# Minibinder substitutions against a MmcQ/YjbR family protein

The target was the MmcQ/YjbR family DNA-binding protein from Stomatobaculum longum.

Target sequence: MTRQELFVLAQQKYGTAPEYPWQDDNAVLRRKDNEKWYAVVLKVAASKLGLTETGEIELLNVKCDPVLLASLRTQAGYFPAYHMNKEKWLSVCLGAPALDAAIADLLALSYELTGPKKRG

Starting binder sequence: MSPVERVLADADAFLRSGAGASEEEVDEQMRRFKRSLAALRPLPANLDQLEEAEQRILRQRRRARRQ

In silico complex, binder last:
Amino acid sequence: MTRQELFVLAQQKYGTAPEYPWQDDNAVLRRKDNEKWYAVVLKVAASKLGLTETGEIELLNVKCDPVLLASLRTQAGYFPAYHMNKEKWLSVCLGAPALDAAIADLLALSYELTGPKKRG
Amino acid sequence: MSPVERVLADADAFLRSGAGASEEEVDEQMRRFKRSLAALRPLPANLDQLEEAEQRILRQRRRARRQ
Repeated sequence: MTRQELFVLAQQKYGTAPEYPWQDDNAVLRRKDNEKWYAVVLKVAASKLGLTETGEIELLNVKCDPVLLASLRTQAGYFPAYHMNKEKWLSVCLGAPALDAAIADLLALSYELTGPKKRG
Repeated sequence: MSPVERVLADADAFLRSGAGASEEEVDEQMRRFKRSLAALRPLPANLDQLEEAEQRILRQRRRARRQ
């Protein structure tokens, strides 16, 4: 899943386009209804993630439930959330086609978790 | 105090004092917050705390616009 493919998916499913609050390539997807962030896309030096690769990789940060988050964050292609609360957010690598289905599922989960609270 | 902490403290101070803030005052605080956010270099940790602060200002703006 590339950044471009992710943004196409988000437009198709949720009608949202990326925003760039820092006026660089770091992007935010926010819900139209409550303006909450449901995805953050960050460019990160591979060395910051403990990898031996040179250059930058792209991470998708998504909100995730605690059980799934604990299960995934030690698996290949997943990291504890970069620059966000690691108990609520998860990082997943972009650019690898093998993660396409998982990324689509995680994006949908994050969108659901950031939805409006139920009326009491 | 780090730059992120300064941005968060400024937003919190407005929100504590701003229960009766006019729509214009809240709009100005939102513009100030966005300028401060855009100026953070390098990109800081605690991005979710910045989003939470923005959400509090957005809720205040929605309240002001309803009145």

All structures and binding outcomes described here were predicted by computation rather than measured.

## Design 1

E54->Y/Q55->A, in helix 3 of the starting binder, gave a large predicted loss. Tyrosine rested against target R30 but gave up the glutamate's salt bridge. Alanine still touched target K36 but could not replace the glutamine's hydrogen bonds to the target backbone at N34 and E35. Either loss may have mattered, and the starting binder remained the template.

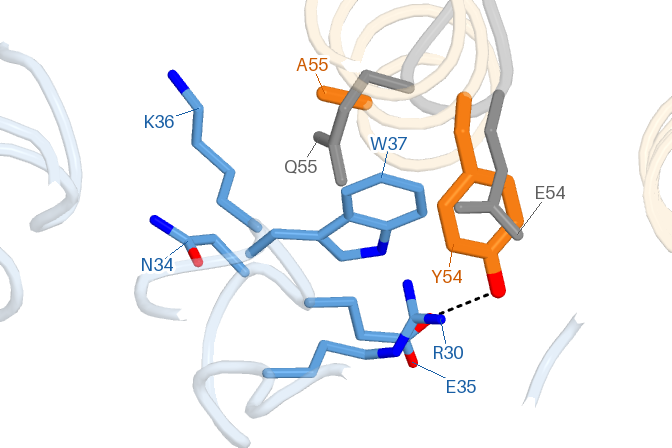
Q55->A/E54->Y near target R30, N34, E35 and K36, with old side chains gray, new ones orange and target residues blue. Only one of the repeated predictions is pictured each time, with dashes for its possible hydrogen bonds; only those that persist from model to model count as bonds in the text.

## Design 2

Computed binding fell sharply with L43->E/E54->S/L58->F. In the template, loop residue L43 lay against target W22 and N26, E54 paired with target R30, and L58 touched target E35. The variant could not be placed reliably, so a charge beside the tryptophan and a missing salt bridge were only possible causes.

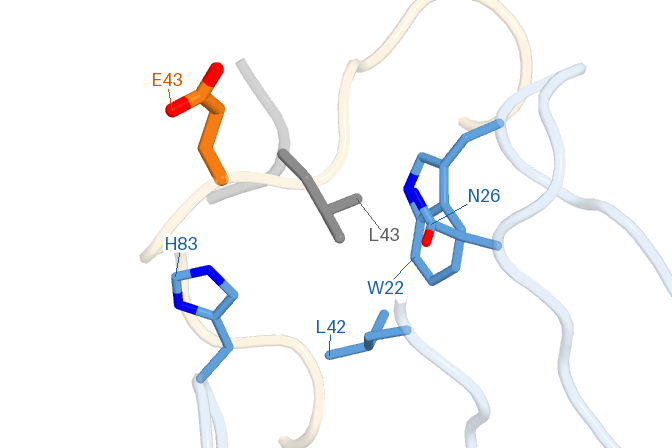
L43->E beside target W22, N26, L42 and H83.

## Design 3

V26->I/A38->F/L43->P was predicted to improve binding and became the template. On helix 2, F38 packed against target P21, W22 and W37, where alanine had only grazed the surface. Neither I26 nor the loop's P43 held a steady target contact. Binder K34 gained a salt bridge to target E35, and the loop's hydrogen bonds rearranged. Aromatic packing or a stiffer loop might have helped, but no substitution was isolated.

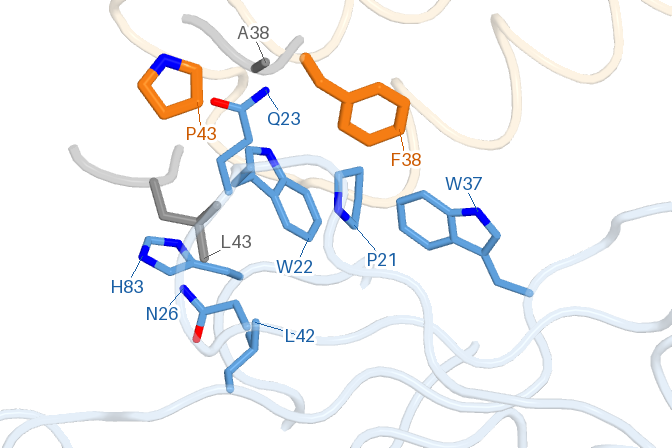
A38->F/L43->P near target P21, W22, N26 and W37.

## Design 4

N46->G/A53->S was expected to reduce affinity greatly. Binder N46 had leaned on target M84 from the loop, while A53 on helix 3 had no lasting target contact. No dependable binding arrangement emerged, and the contacts could not show which substitution was responsible.

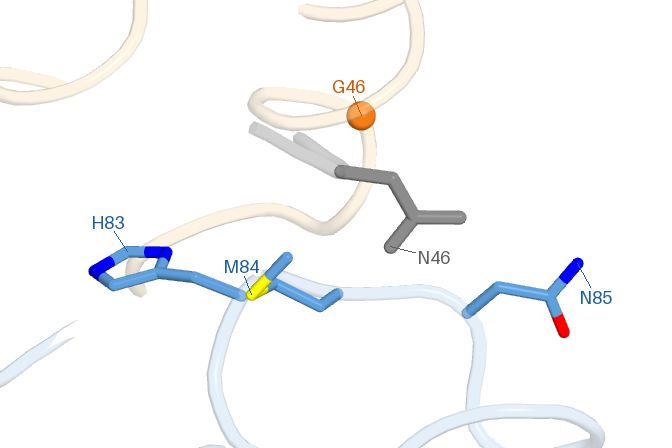
N46->G beside target H83, M84 and N85.

## Design 5

A large predicted loss followed N46->S/L47->E/L50->F. Binder L47 had nestled among target W22, L42 and H83, with L50 against target W22 and W37, and N46 against target M84. The variant's placement was uncertain. Burying a carboxylate in the largely nonpolar site around binder position 47 seemed a likely cost, though the other substitutions may have contributed.

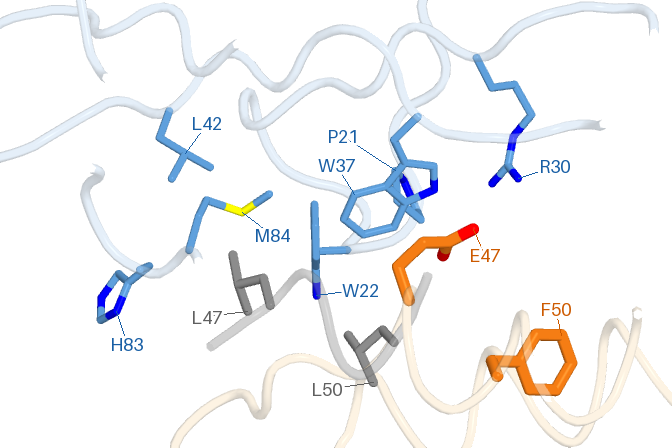
L47->E/L50->F laid onto the template's pose, near target W22, W37, L42 and H83.

## Design 6

E54->G/Q55->R was predicted to impair binding severely, and the complex could not be modelled with confidence. Glycine removed the side chain that had paired with target R30 and hydrogen-bonded to target W37, and it may also have loosened helix 3. Arginine introduced positive charge where glutamine had touched target K36 and bonded to the backbone of target N34.

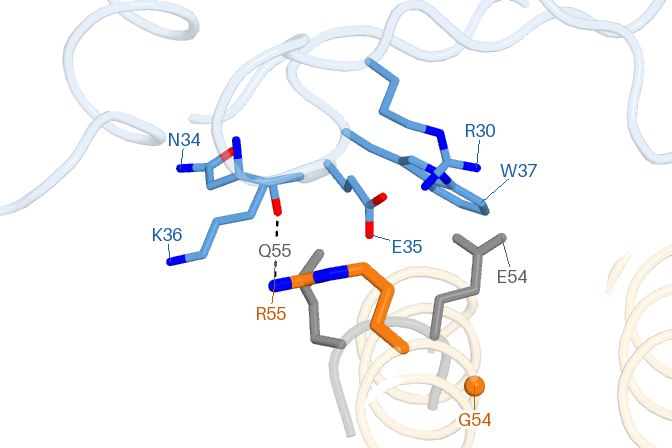
Q55->R/E54->G near target R30, N34, K36 and W37.

## Design 7

With E52->D/E54->A, computed binding went down steeply. Binder E52 had only brushed target K88, and aspartate preserved its charge. Alanine, however, could keep neither E54's salt bridge to target R30 nor its hydrogen bond to target W37. That made position 54 the likelier cause, although there was no trustworthy structure to confirm it.

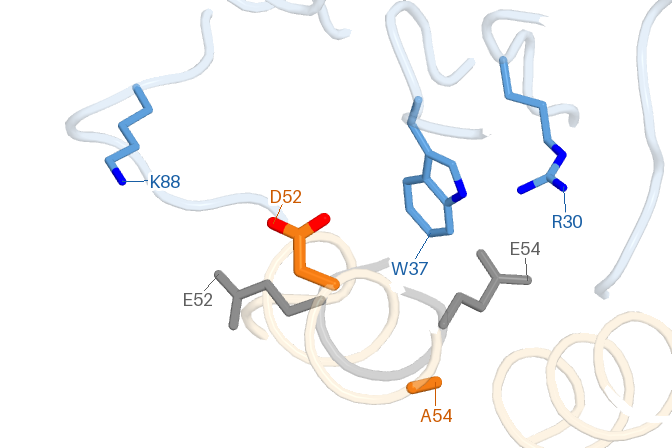
E54->A/E52->D near target R30, W37 and K88.

## Design 8

F38->Y/L47->P brought a large predicted loss and left the binding geometry unresolved. Tyrosine added a hydroxyl to a ring that had rested on target P21, W22 and W37. Proline removed both the leucine side chain and its amide hydrogen, plausibly disrupting packing on target W22 and L42 and backbone pairing with target H83.

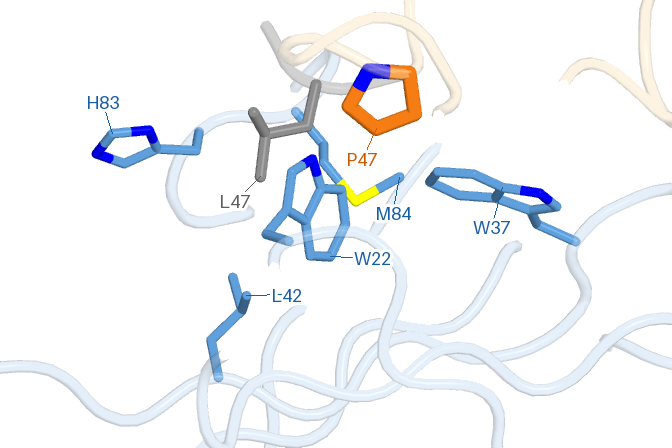
L47->P among target W22, L42, H83 and M84.

## Design 9

Computed binding went up with A19->E/F38->A, and both substitutions were carried forward. Loop residue E19 made no steady target contact. Restoring alanine gave up the aromatic packing, but neighbouring binder L37 now settled against target P21 and W22 and made a backbone hydrogen bond to the latter. Binder K34 lost its salt bridge to target E35. The phenylalanine was evidently dispensable, perhaps because leucine could cover part of the same patch.

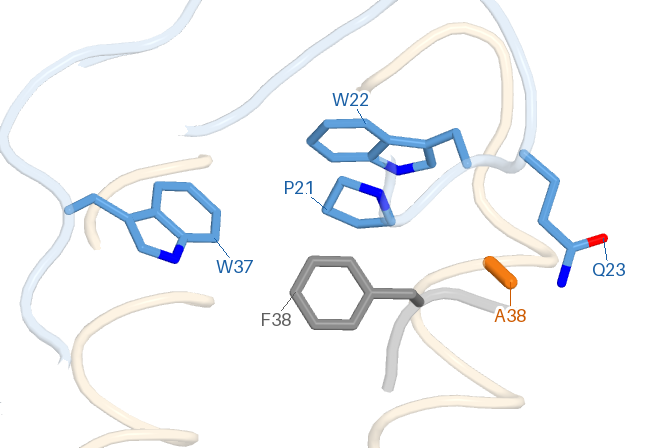
F38->A beside target P21, W22, Q23 and W37.

## Design 10

L40->I/P43->F/R61->G was expected to reduce affinity substantially. Binder position 40 lost its backbone hydrogen bond to target W22. In this template, P43 lay against target W22, N26 and L42 and hydrogen-bonded to target H83; phenylalanine touched the histidine but lost that bond and the leucine contact. Glycine removed a marginal contact with target E35 and may have weakened helix 3. New loop contacts, including a salt bridge from binder R41 to target D24, apparently did not compensate.

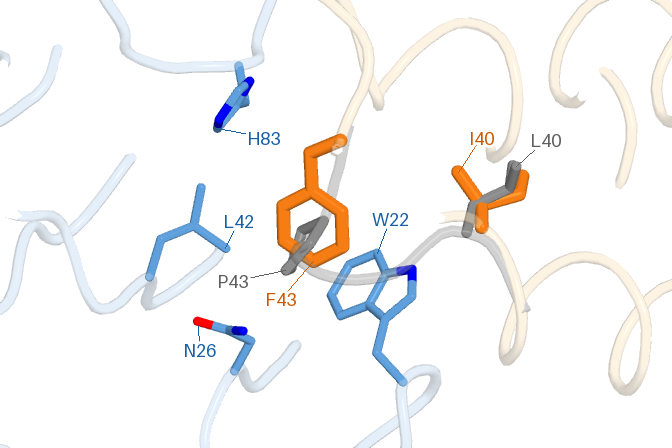
P43->F/L40->I near target W22, N26, L42 and H83.

## Design 11

The loop substitutions R41->P/P44->V sent computed binding far down. Proline lost the arginine's packing on target W22, while valine reached that tryptophan and kept the backbone hydrogen bond to target H83. Binder A38 gained a hydrogen bond to target Q23, but binder L37 came away from target P21 and W22. This suggested that the altered loop had displaced the end of helix 2.

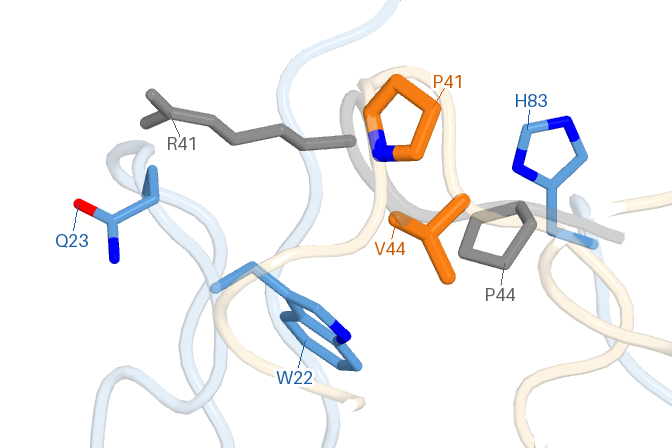
P44->V/R41->P beside target W22, Q23 and H83.

## Design 12

M1->Q/N46->G produced a predicted gain and became the template. The contacts did not explain it: Q1 had no persistent target contact, and G46 kept the same backbone pairing with target H83. Glycine may have eased the turn into helix 3. The contrast with design 4 cast suspicion on A53->S, although the two designs also had different templates.

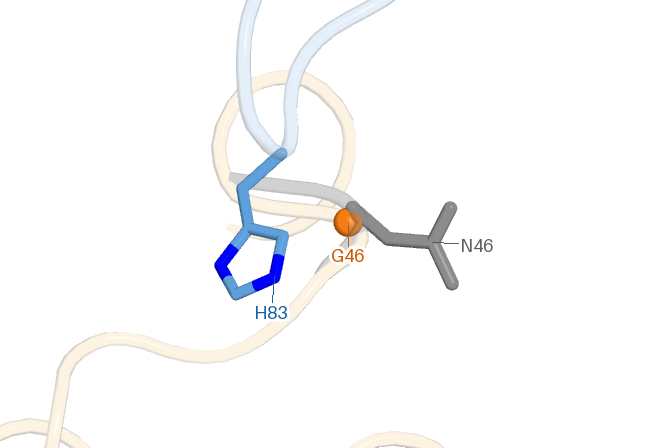
N46->G beside target H83.

## Design 13

L47->F/L58->R was predicted to impair binding strongly. Phenylalanine kept the leucine's contacts and also reached target W37 and V40. Arginine formed a salt bridge with target E35 but approached the positive charge of target R30. Meanwhile, hydrogen bonds from binder P44 to target H83 and from binder Q55 to target N34 disappeared. Crowding, repulsion or both may have outweighed the added contacts.

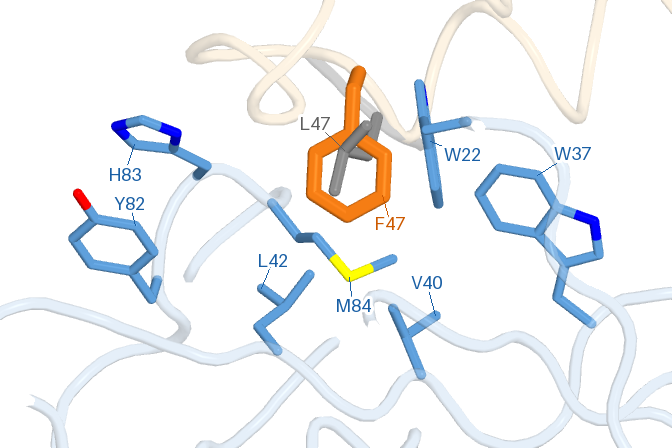
L47->F among target W22, W37, V40, L42, H83 and M84.

## Design 14

For L47->V/E51->T, the predicted loss was large, with no convincing placement of the binder. Valine had less reach than the leucine that had packed on target W22, L42, H83 and M84. Threonine was probably too short to reproduce E51's hydrogen bond to the backbone of target W37. Both replacements were also beta-branched, a shape that could have destabilized helix 3.

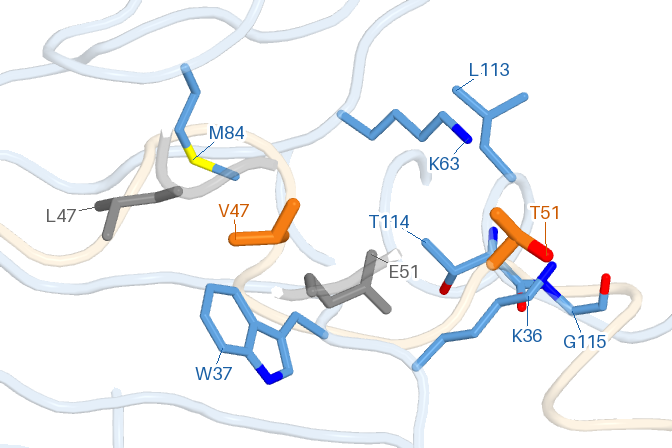
L47->V/E51->T laid onto the template's pose, near target K36, W37 and M84.

## Design 15

L37->V/A38->S/Q55->R was expected to reduce affinity. Valine held on to target W22 but lost target P21, and serine skimmed the surface as alanine had. Arginine kept the hydrogen bond to the backbone of target N34, lost the one to target E35, and put positive charge beside target K36. Reduced packing and a poorer polar match were both plausible causes.

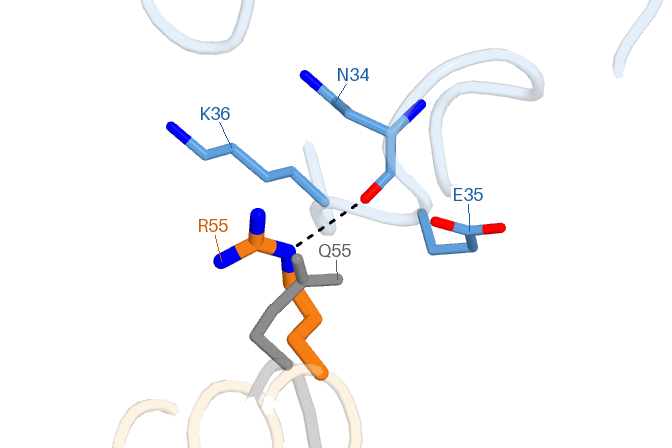
Q55->R beside target N34, E35 and K36.

## Design 16

Computed binding dropped heavily with S36->G/E54->P, and no reliable complex was obtained. Binder S36 had made no consistent target contact, whereas E54 had paired with target R30. Besides removing that charge, proline probably distorted helix 3, and glycine may have softened helix 2.

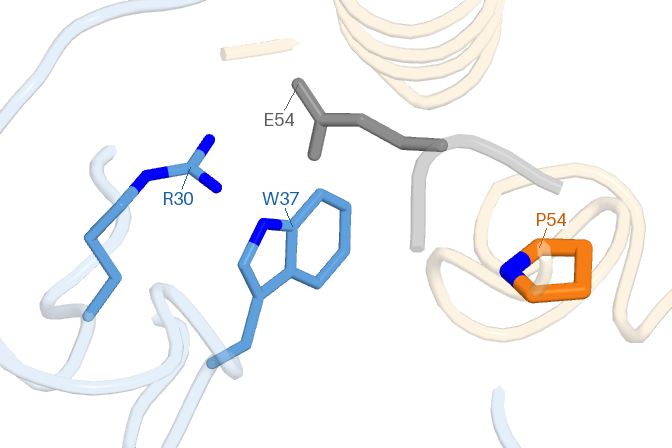
E54->P laid onto the template's pose, near target R30 and W37.

## Design 17

A45->H/E54->W resulted in a large predicted loss. In the loop, histidine preserved alanine's packing and backbone hydrogen bond with target H83. Tryptophan made only glancing contact with target R30, so the missing salt bridge was the more evident explanation.

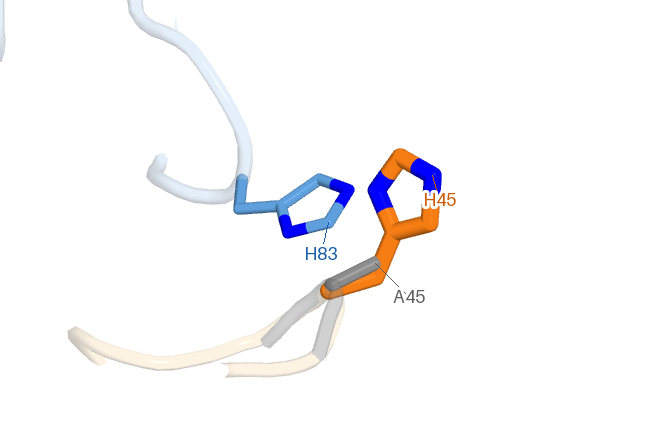
A45->H beside target H83.

## The best design and what the predictions favored

Design 12 was the best overall, carrying M1->Q/A19->E/V26->I/L43->P/N46->G. It showed a large predicted gain over the starting binder, with a confidently modelled interface.

Final binder sequence: QSPVERVLADADAFLRSGEGASEEEIDEQMRRFKRSLAALRPPPAGLDQLEEAEQRILRQRRRARRQ

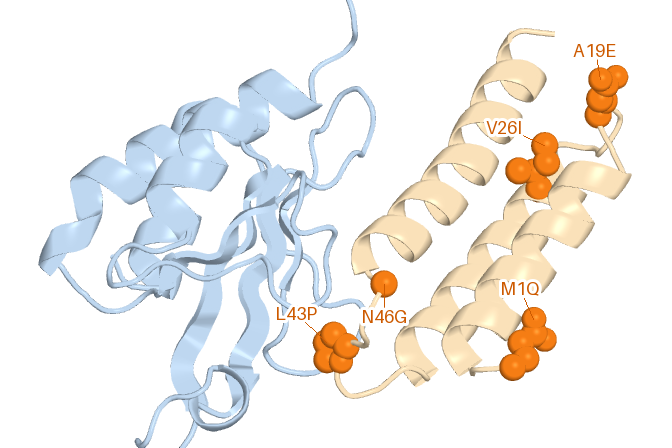
The whole final complex, with the target pale blue, the binder pale orange and side chains that differ from the start as orange spheres.

The predictions favored a nonpolar anchor of moderate size: leucine at binder position 47, against target W22, L42, H83 and M84. Designs with glutamate, proline, valine or phenylalanine there all suffered large predicted losses. Binder L37 and R41 also covered target W22, and alanine sufficed at position 38.

The favored loop held P43 and G46 and hydrogen-bonded to target H83 through its backbone, with binder D48 engaging target M84 and N85 just beyond it.

Further along helix 3, the predictions favored matched polar side chains: binder E54 paired with target R30, binder E51 and Q55 bonded to the target backbone, and binder R61 and R62 paired with target E35. Every design that replaced E54 had much lower computed binding.

Because substitutions always came in groups, these preferences remained inferences. They argued against removing the charge at binder position 54, placing arginine near target R30 or K36, putting proline or glycine in helix 3, and adding bulk at the expense of backbone hydrogen bonds.